# Fitting a minibinder to a tapeworm cyclohydrolase

A tryptophan sits on a strand of methenyltetrahydrofolate cyclohydrolase from Taeniidae, beside a largely nonpolar stretch of helix. This site is the target for a 65-residue minibinder, which meets it with two helices and the loop between them. Every structure and binding effect described here comes from computation, and none from measurement.

Target sequence: MAHICSGSYLRWKQCPFLIHPSCVAAACLLLLQETGPIPIGLRCLVVGRGRLVGTPVASLMLRSANATTTICHAGTRCLEEEVNRAEILVTGVGKANLVKGDWIRAGAIVIDCGIDASSGKVLGDVEFEKAVSRAAWITPVPGGVGPLTFALLMRNTLNAAKRFHHLNDKVKNGALTLYNCSYEYTIN

Starting binder: MSEEMRKIAFAAIYEAAKAVARLPFPNKEGENPDGTLSTKAKIRILRKLFPDYPEVLDEVLEELA

Structure prediction before any mutation:
Amino acid sequence: MAHICSGSYLRWKQCPFLIHPSCVAAACLLLLQETGPIPIGLRCLVVGRGRLVGTPVASLMLRSANATTTICHAGTRCLEEEVNRAEILVTGVGKANLVKGDWIRAGAIVIDCGIDASSGKVLGDVEFEKAVSRAAWITPVPGGVGPLTFALLMRNTLNAAKRFHHLNDKVKNGALTLYNCSYEYTIN
Amino acid sequence: MSEEMRKIAFAAIYEAAKAVARLPFPNKEGENPDGTLSTKAKIRILRKLFPDYPEVLDEVLEELA
């Protein structure tokens, strides 16, 4: 499901090319893979349960990174304790400095997907200045996950163009007379 | 691959490569000796993104070098 998770259905409708749930989650996994081998069962905390970032990231960390995944949200008690236990921390709330830098477990991998522009500056969810001295790896905001998400959008665009080009070849050559743009196929 | 498809792939991969080139992923203590992911790491990411276009990616990387 590709709906906007922060309770704003219109945000997805307004910016369909900038945010895609699979792109952000895939970006997180790609970044994790570049930090070195990821042991099975690492404690991964996802802060935020929105449909755009939190939920798809948590699912991917559980299913593909083999992480022990915990999801936190606005109702979470003792968020500081959860953050301090996280070996992998992914945030996607959009509230500047929600996660304090001194909460970060020494040596953690930190991926900040949050964007908060309400102050006139673009800030992430994580207090970067303090977190950077504790984390083994940390993405900044701006300039971290965003550029990689854009690269994944280009991949998806190219894949869509490939499917369209392949479909046109089949129509031109008389091999296909019906659509095939889904998980199903149609008998001709 | 058709010439039309090759041009589309080059354009998409070129823009993706420019975006990946700017990735900062600082390592421990806020110090990244080069300030960004290594060139080798960035190329690994791009090959994972575009596994079906290895020759086009090579051309893009050569153009950007």

Each variant makes one replacement in the template, the best design so far.

## The helices and their connecting loop

What does A41G do to the binder's second helix, where Ala41 only grazes the target's Glu34?

Result: Predicted binding is unchanged, and the template stays. Glycine makes the same faint contact, so the methyl group probably contributes little.

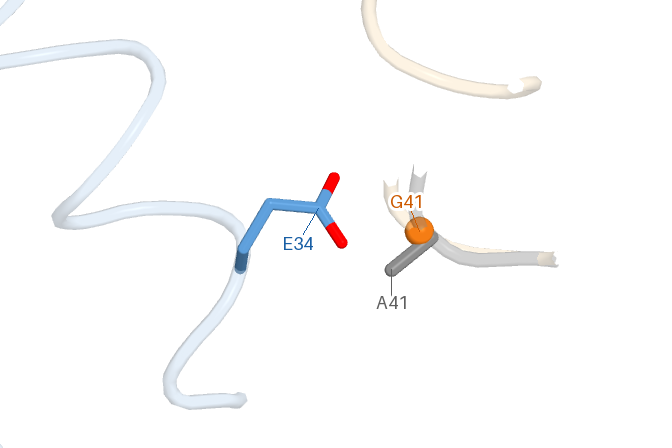
A41G beside the target's Glu34, with the old side chain gray, the new one orange and target residues blue. Throughout, dashed lines are the polar contacts of just the one model drawn; the text counts only contacts that most of the models share.

Does E29D matter in the binder's loop, where Glu29 has no lasting contact with the target?

Result: The prediction shows neither gain nor loss, so Glu29 remains. Aspartate keeps the charge on a shorter side chain and likewise finds no steady partner.

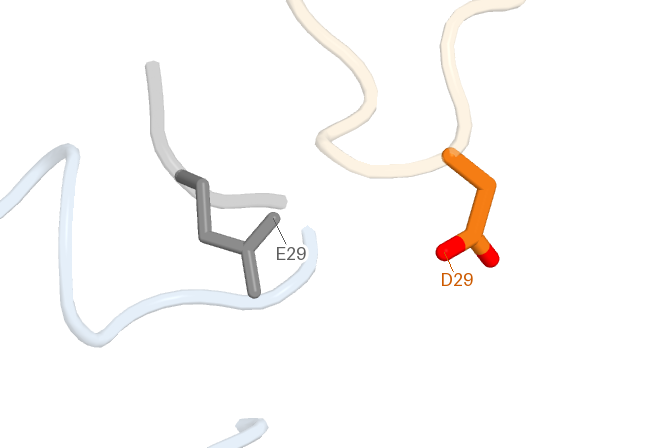
E29D, with the old binder laid onto the new pose and no target residue near enough to draw.

Ala16, in the binder's first helix, rests against the target's Ala151 and Met154. What follows from A16Y?

Result: A large predicted loss, and alanine stays. The binder can no longer be placed on the target with confidence, so its new contacts are uncertain. The likely cause is a ring too bulky for the space between the helices.

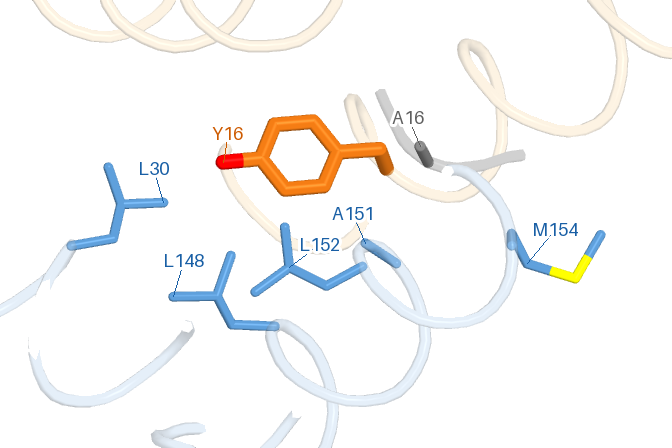
A16Y with the target's Leu30, Leu148, Ala151, Leu152 and Met154.

## The loop along the target's strand

The binder's Pro26 forms a backbone hydrogen bond with the target's Ile138. How does P26Y fare?

Result: This is a predicted gain, and the variant becomes the template. Tyr26 keeps the backbone bond and lays its side chain against the target's Phe128, Ile138 and Pro140. The binder's Lys28 also gains a hydrogen bond to the backbone of the target's Ser133. Covering nonpolar surface that proline misses plausibly explains the improvement.

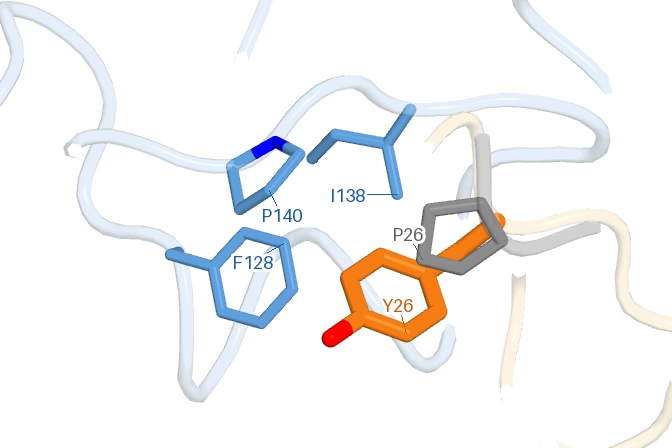
P26Y with the target's Phe128, Ile138 and Pro140.

Nearby, the binder's Pro24 lies against the target's Pro140, Gly143 and Gly144. What happens with P24K?

Result: The replacement brings a predicted gain and joins Tyr26 in the template. Lys24 still touches Pro140 and forms a backbone hydrogen bond with Gly143. Elsewhere, the binder's Asn27 bonds to the backbone of the target's Ala136, while Tyr26 trades the target's Ile138 for Val132 in its side-chain contacts. Proline restricts the backbone and lacks an amide hydrogen, so its removal may matter more than lysine's charge.

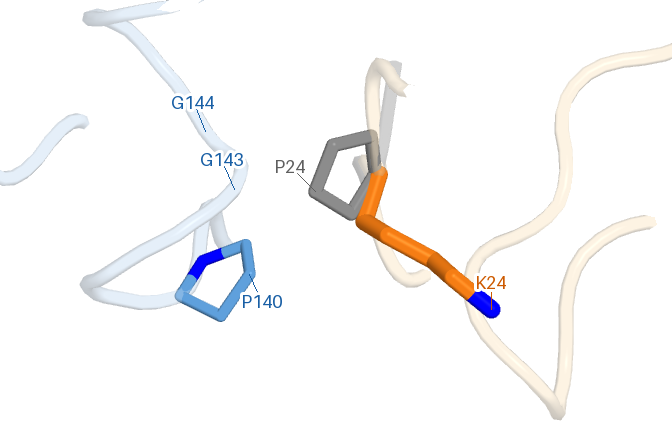
P24K with the target's Pro140, Gly143 and Gly144.

The binder's Phe25 nestles among the target's Leu31, Thr35, Trp137, Ile138 and Thr139. What does F25Y make of this pocket?

Result: Predicted binding holds level, and Phe25 is retained. Tyrosine keeps the same neighbors and adds a hydrogen bond to the backbone of Leu31. That bond may only repay the cost of taking a hydroxyl out of water.

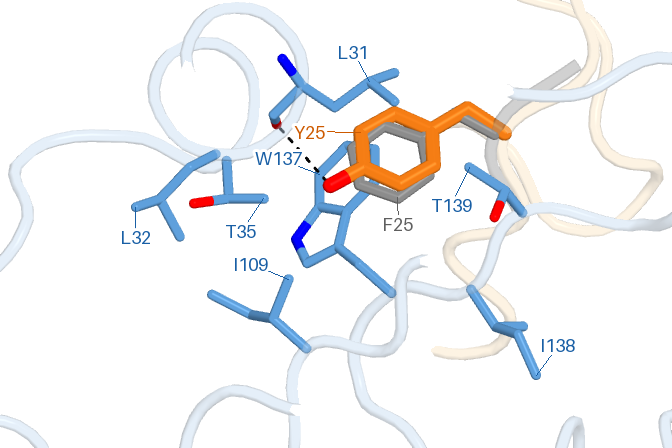
F25Y in the pocket that includes the target's Leu31, Thr35, Trp137, Ile138 and Thr139.

## Where helix meets helix

How does A41G behave in the present template, where the binder's Ala41 still only brushes the target's Glu34?

Result: No predicted change emerges, and alanine stays. Glycine remains at the fringe of Glu34, while the binder's Leu37 comes into contact with that glutamate and a few contacts elsewhere lapse. Position 41 appears peripheral in both templates.

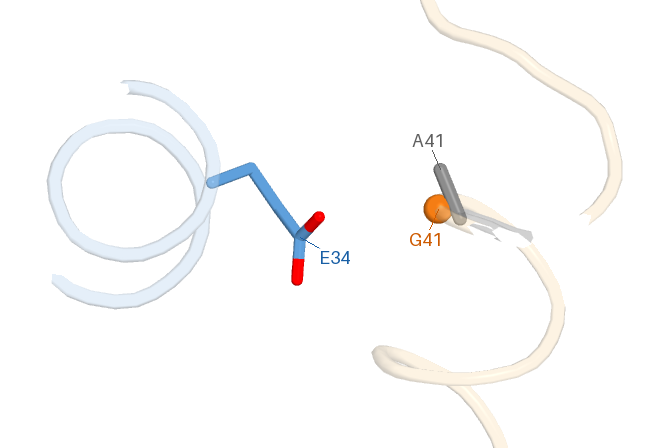
A41G in the updated template, beside the target's Glu34.

What about A16F, at the binder alanine that faces the target's Ala151 and Met154?

Result: The predicted loss is large, and the template keeps Ala16. Phenylalanine touches the same residues, but along the binder's first helix Met5, Glu15 and Ala19 lose contact with the target's Ala161, Met154 and Pro147, respectively. The ring seems to wedge the helices apart. Since tyrosine also fares badly here, bulk is a likelier cause than the hydroxyl.

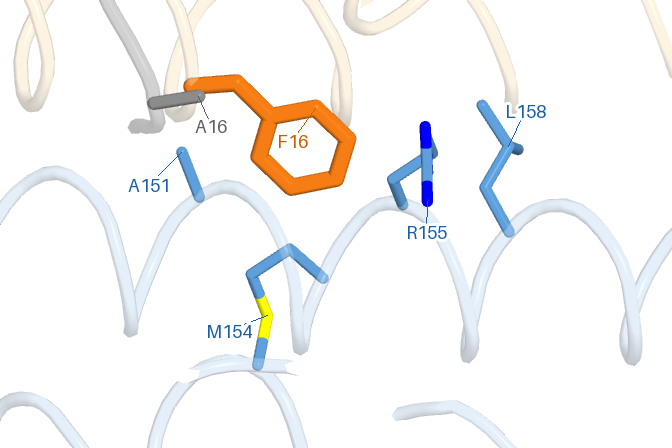
A16F with the target's Ala151, Met154, Arg155 and Leu158.

Leu49, in the binder's second helix, contacts the target's Ala151 and Leu152. Does the shape change in L49I register?

Result: It is a draw in the predictions, leaving Leu49 in place. Isoleucine keeps Leu152, gives up Ala151 and reaches the target's Leu30 and Arg155. This patch apparently accepts either shape of hydrophobic side chain.

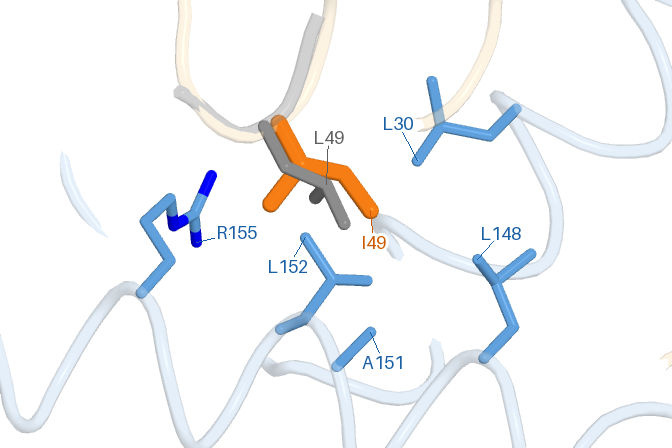
L49I with the target's Leu30, Leu148, Ala151, Leu152 and Arg155.

## Around the rim

The binder's Lys28 touches the target's Ser133 and hydrogen-bonds to its backbone. Where does K28Q lead?

Result: Predicted binding stays about the same, as does the template. Glutamine drops the bond and only skims the target's Val132, Ala135 and Ala136. Neither the bond nor the positive charge seems essential.

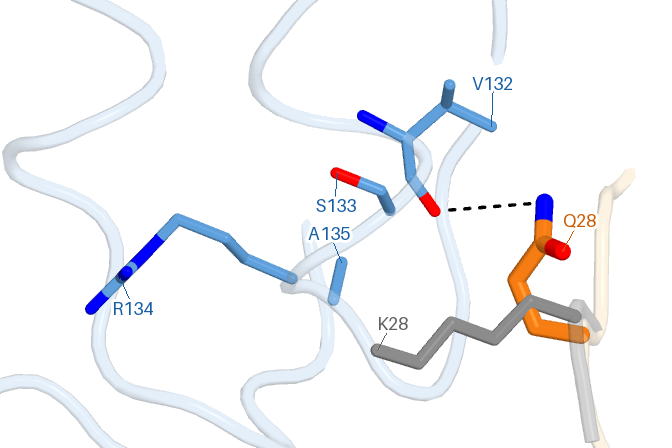
K28Q near the target's Val132, Ser133, Arg134 and Ala135.

In the binder's second helix, Lys48 touches the target's Leu30, hydrogen-bonds to Gln33 and forms a salt bridge with Glu34. What does reversing the charge with K48E do?

Result: There is no predicted gain or loss, and Lys48 remains. Glutamate keeps only the Leu30 contact. The lost polar links may be worth little because water competes for them, as it often does at an interface's edge.

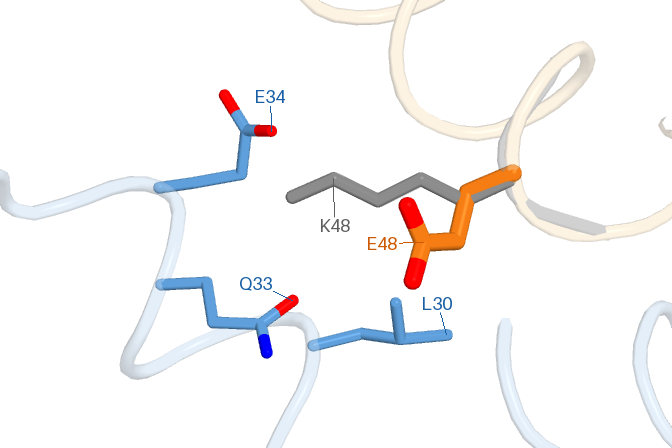
K48E with the target's Leu30, Gln33 and Glu34.

What comes of K28T, again replacing the binder lysine that bonds to the target's Ser133?

Result: The variant ties with the template in predicted binding and is not adopted. Threonine touches the target's Val132 and hydrogen-bonds to the backbone of Ala135 and Ala136, while the binder's Asn27 loses its own bond to Ala136. Lysine, glutamine and threonine all fare alike, suggesting that these interactions add little overall.

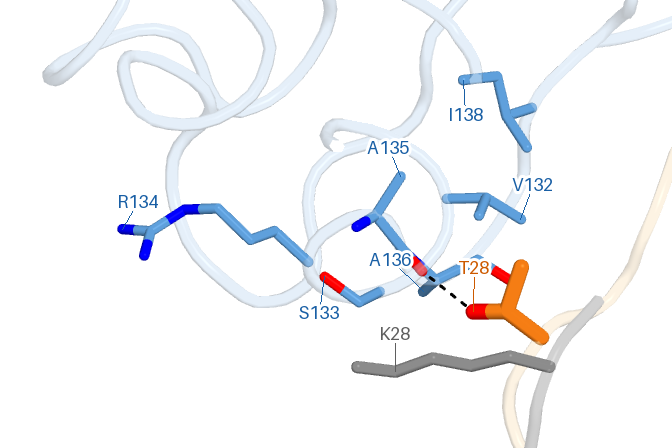
K28T with target residues Val132 through Ala136, and Ile138.

Glu15, in the binder's first helix, leans on the target's Met154. How does removing its charge through E15Q play out?

Result: The predicted effect is neutral, so Glu15 stays. Glutamine touches Met154 too, which suggests that the contact relies on the carbon chain both residues share.

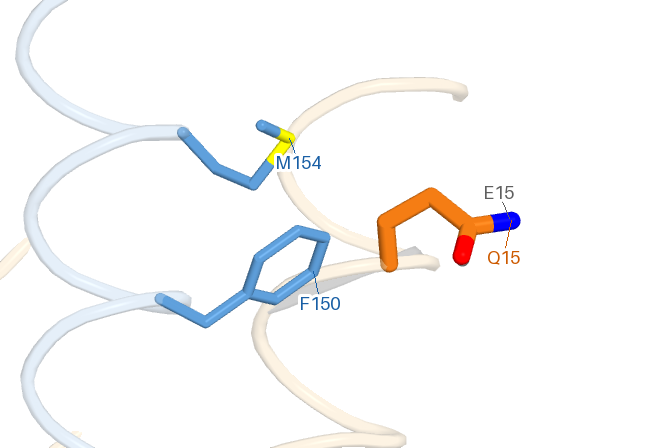
E15Q with the target's Phe150 and Met154.

K48G removes the binder side chain that reaches the target's Leu30, Gln33 and Glu34. What is the consequence?

Result: Predicted binding holds steady, and the template is unaltered. Glycine makes no persistent contact with the target. Together with K48E, this implies that the side chain contributes little here, despite its salt bridge.

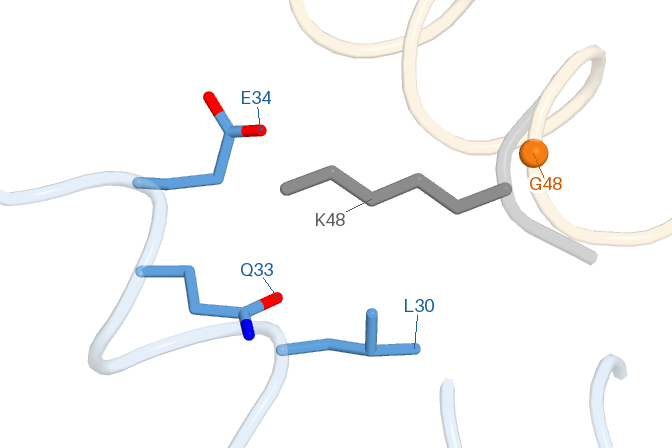
K48G with the target's Leu30, Gln33 and Glu34.

## The loop beside Phe128

The binder's Tyr26 touches the target's Phe128, Val132 and Pro140 and shares a backbone hydrogen bond with Ile138. How does Y26L compare?

Result: The two are about even in predicted binding, and Tyr26 is kept. Leucine loses Val132 but preserves Phe128, Pro140 and the backbone bond. Nonpolar reach therefore seems to count for more than an aromatic ring.

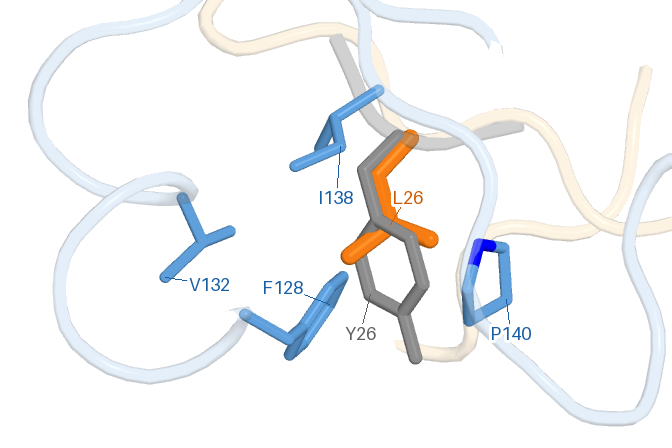
Y26L with the target's Phe128, Val132, Ile138 and Pro140.

## The interface as a whole

The best design carries P24K and P26Y. It shows a large predicted gain over the starting binder, and its interface is modelled with confidence.

Final binder: MSEEMRKIAFAAIYEAAKAVARLKFYNKEGENPDGTLSTKAKIRILRKLFPDYPEVLDEVLEELA

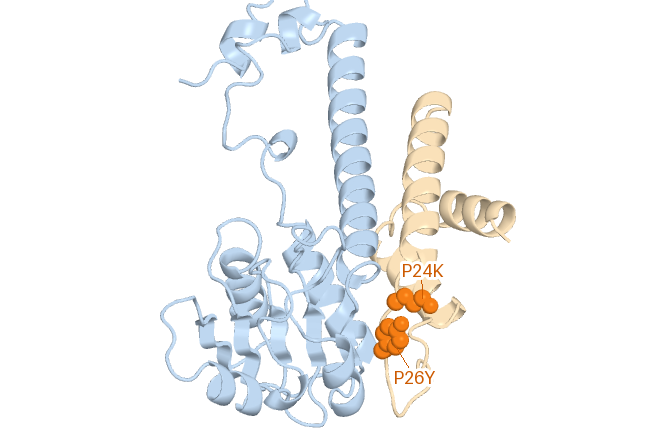
The final complex, with the target pale blue, the binder pale orange and the changed side chains as orange spheres.

The predictions favor a binder loop that follows the target's strand around Trp137. Position 25 fills the pocket there with phenylalanine or tyrosine. Position 26 suits a sizable hydrophobic side chain, tyrosine or leucine, against the target's Phe128 and Pro140, with its backbone bonded to Ile138. At position 24, lysine is preferred to proline, possibly because it permits backbone bonding to the target's Gly143.

On the helical side, the predictions favor a small residue, alanine, at binder position 16 and accept leucine or isoleucine at 49. The binder's Ile13, Phe50 and Tyr53 cover the target's Leu158, and Arg44 pairs with the target's Glu34, though their importance is untested. Binder positions 15, 28, 29, 41 and 48 tolerate the replacements tried. What the predictions advise against is proline at 24 or 26 and, above all, a bulky ring at 16, facing the target's Ala151 and Met154.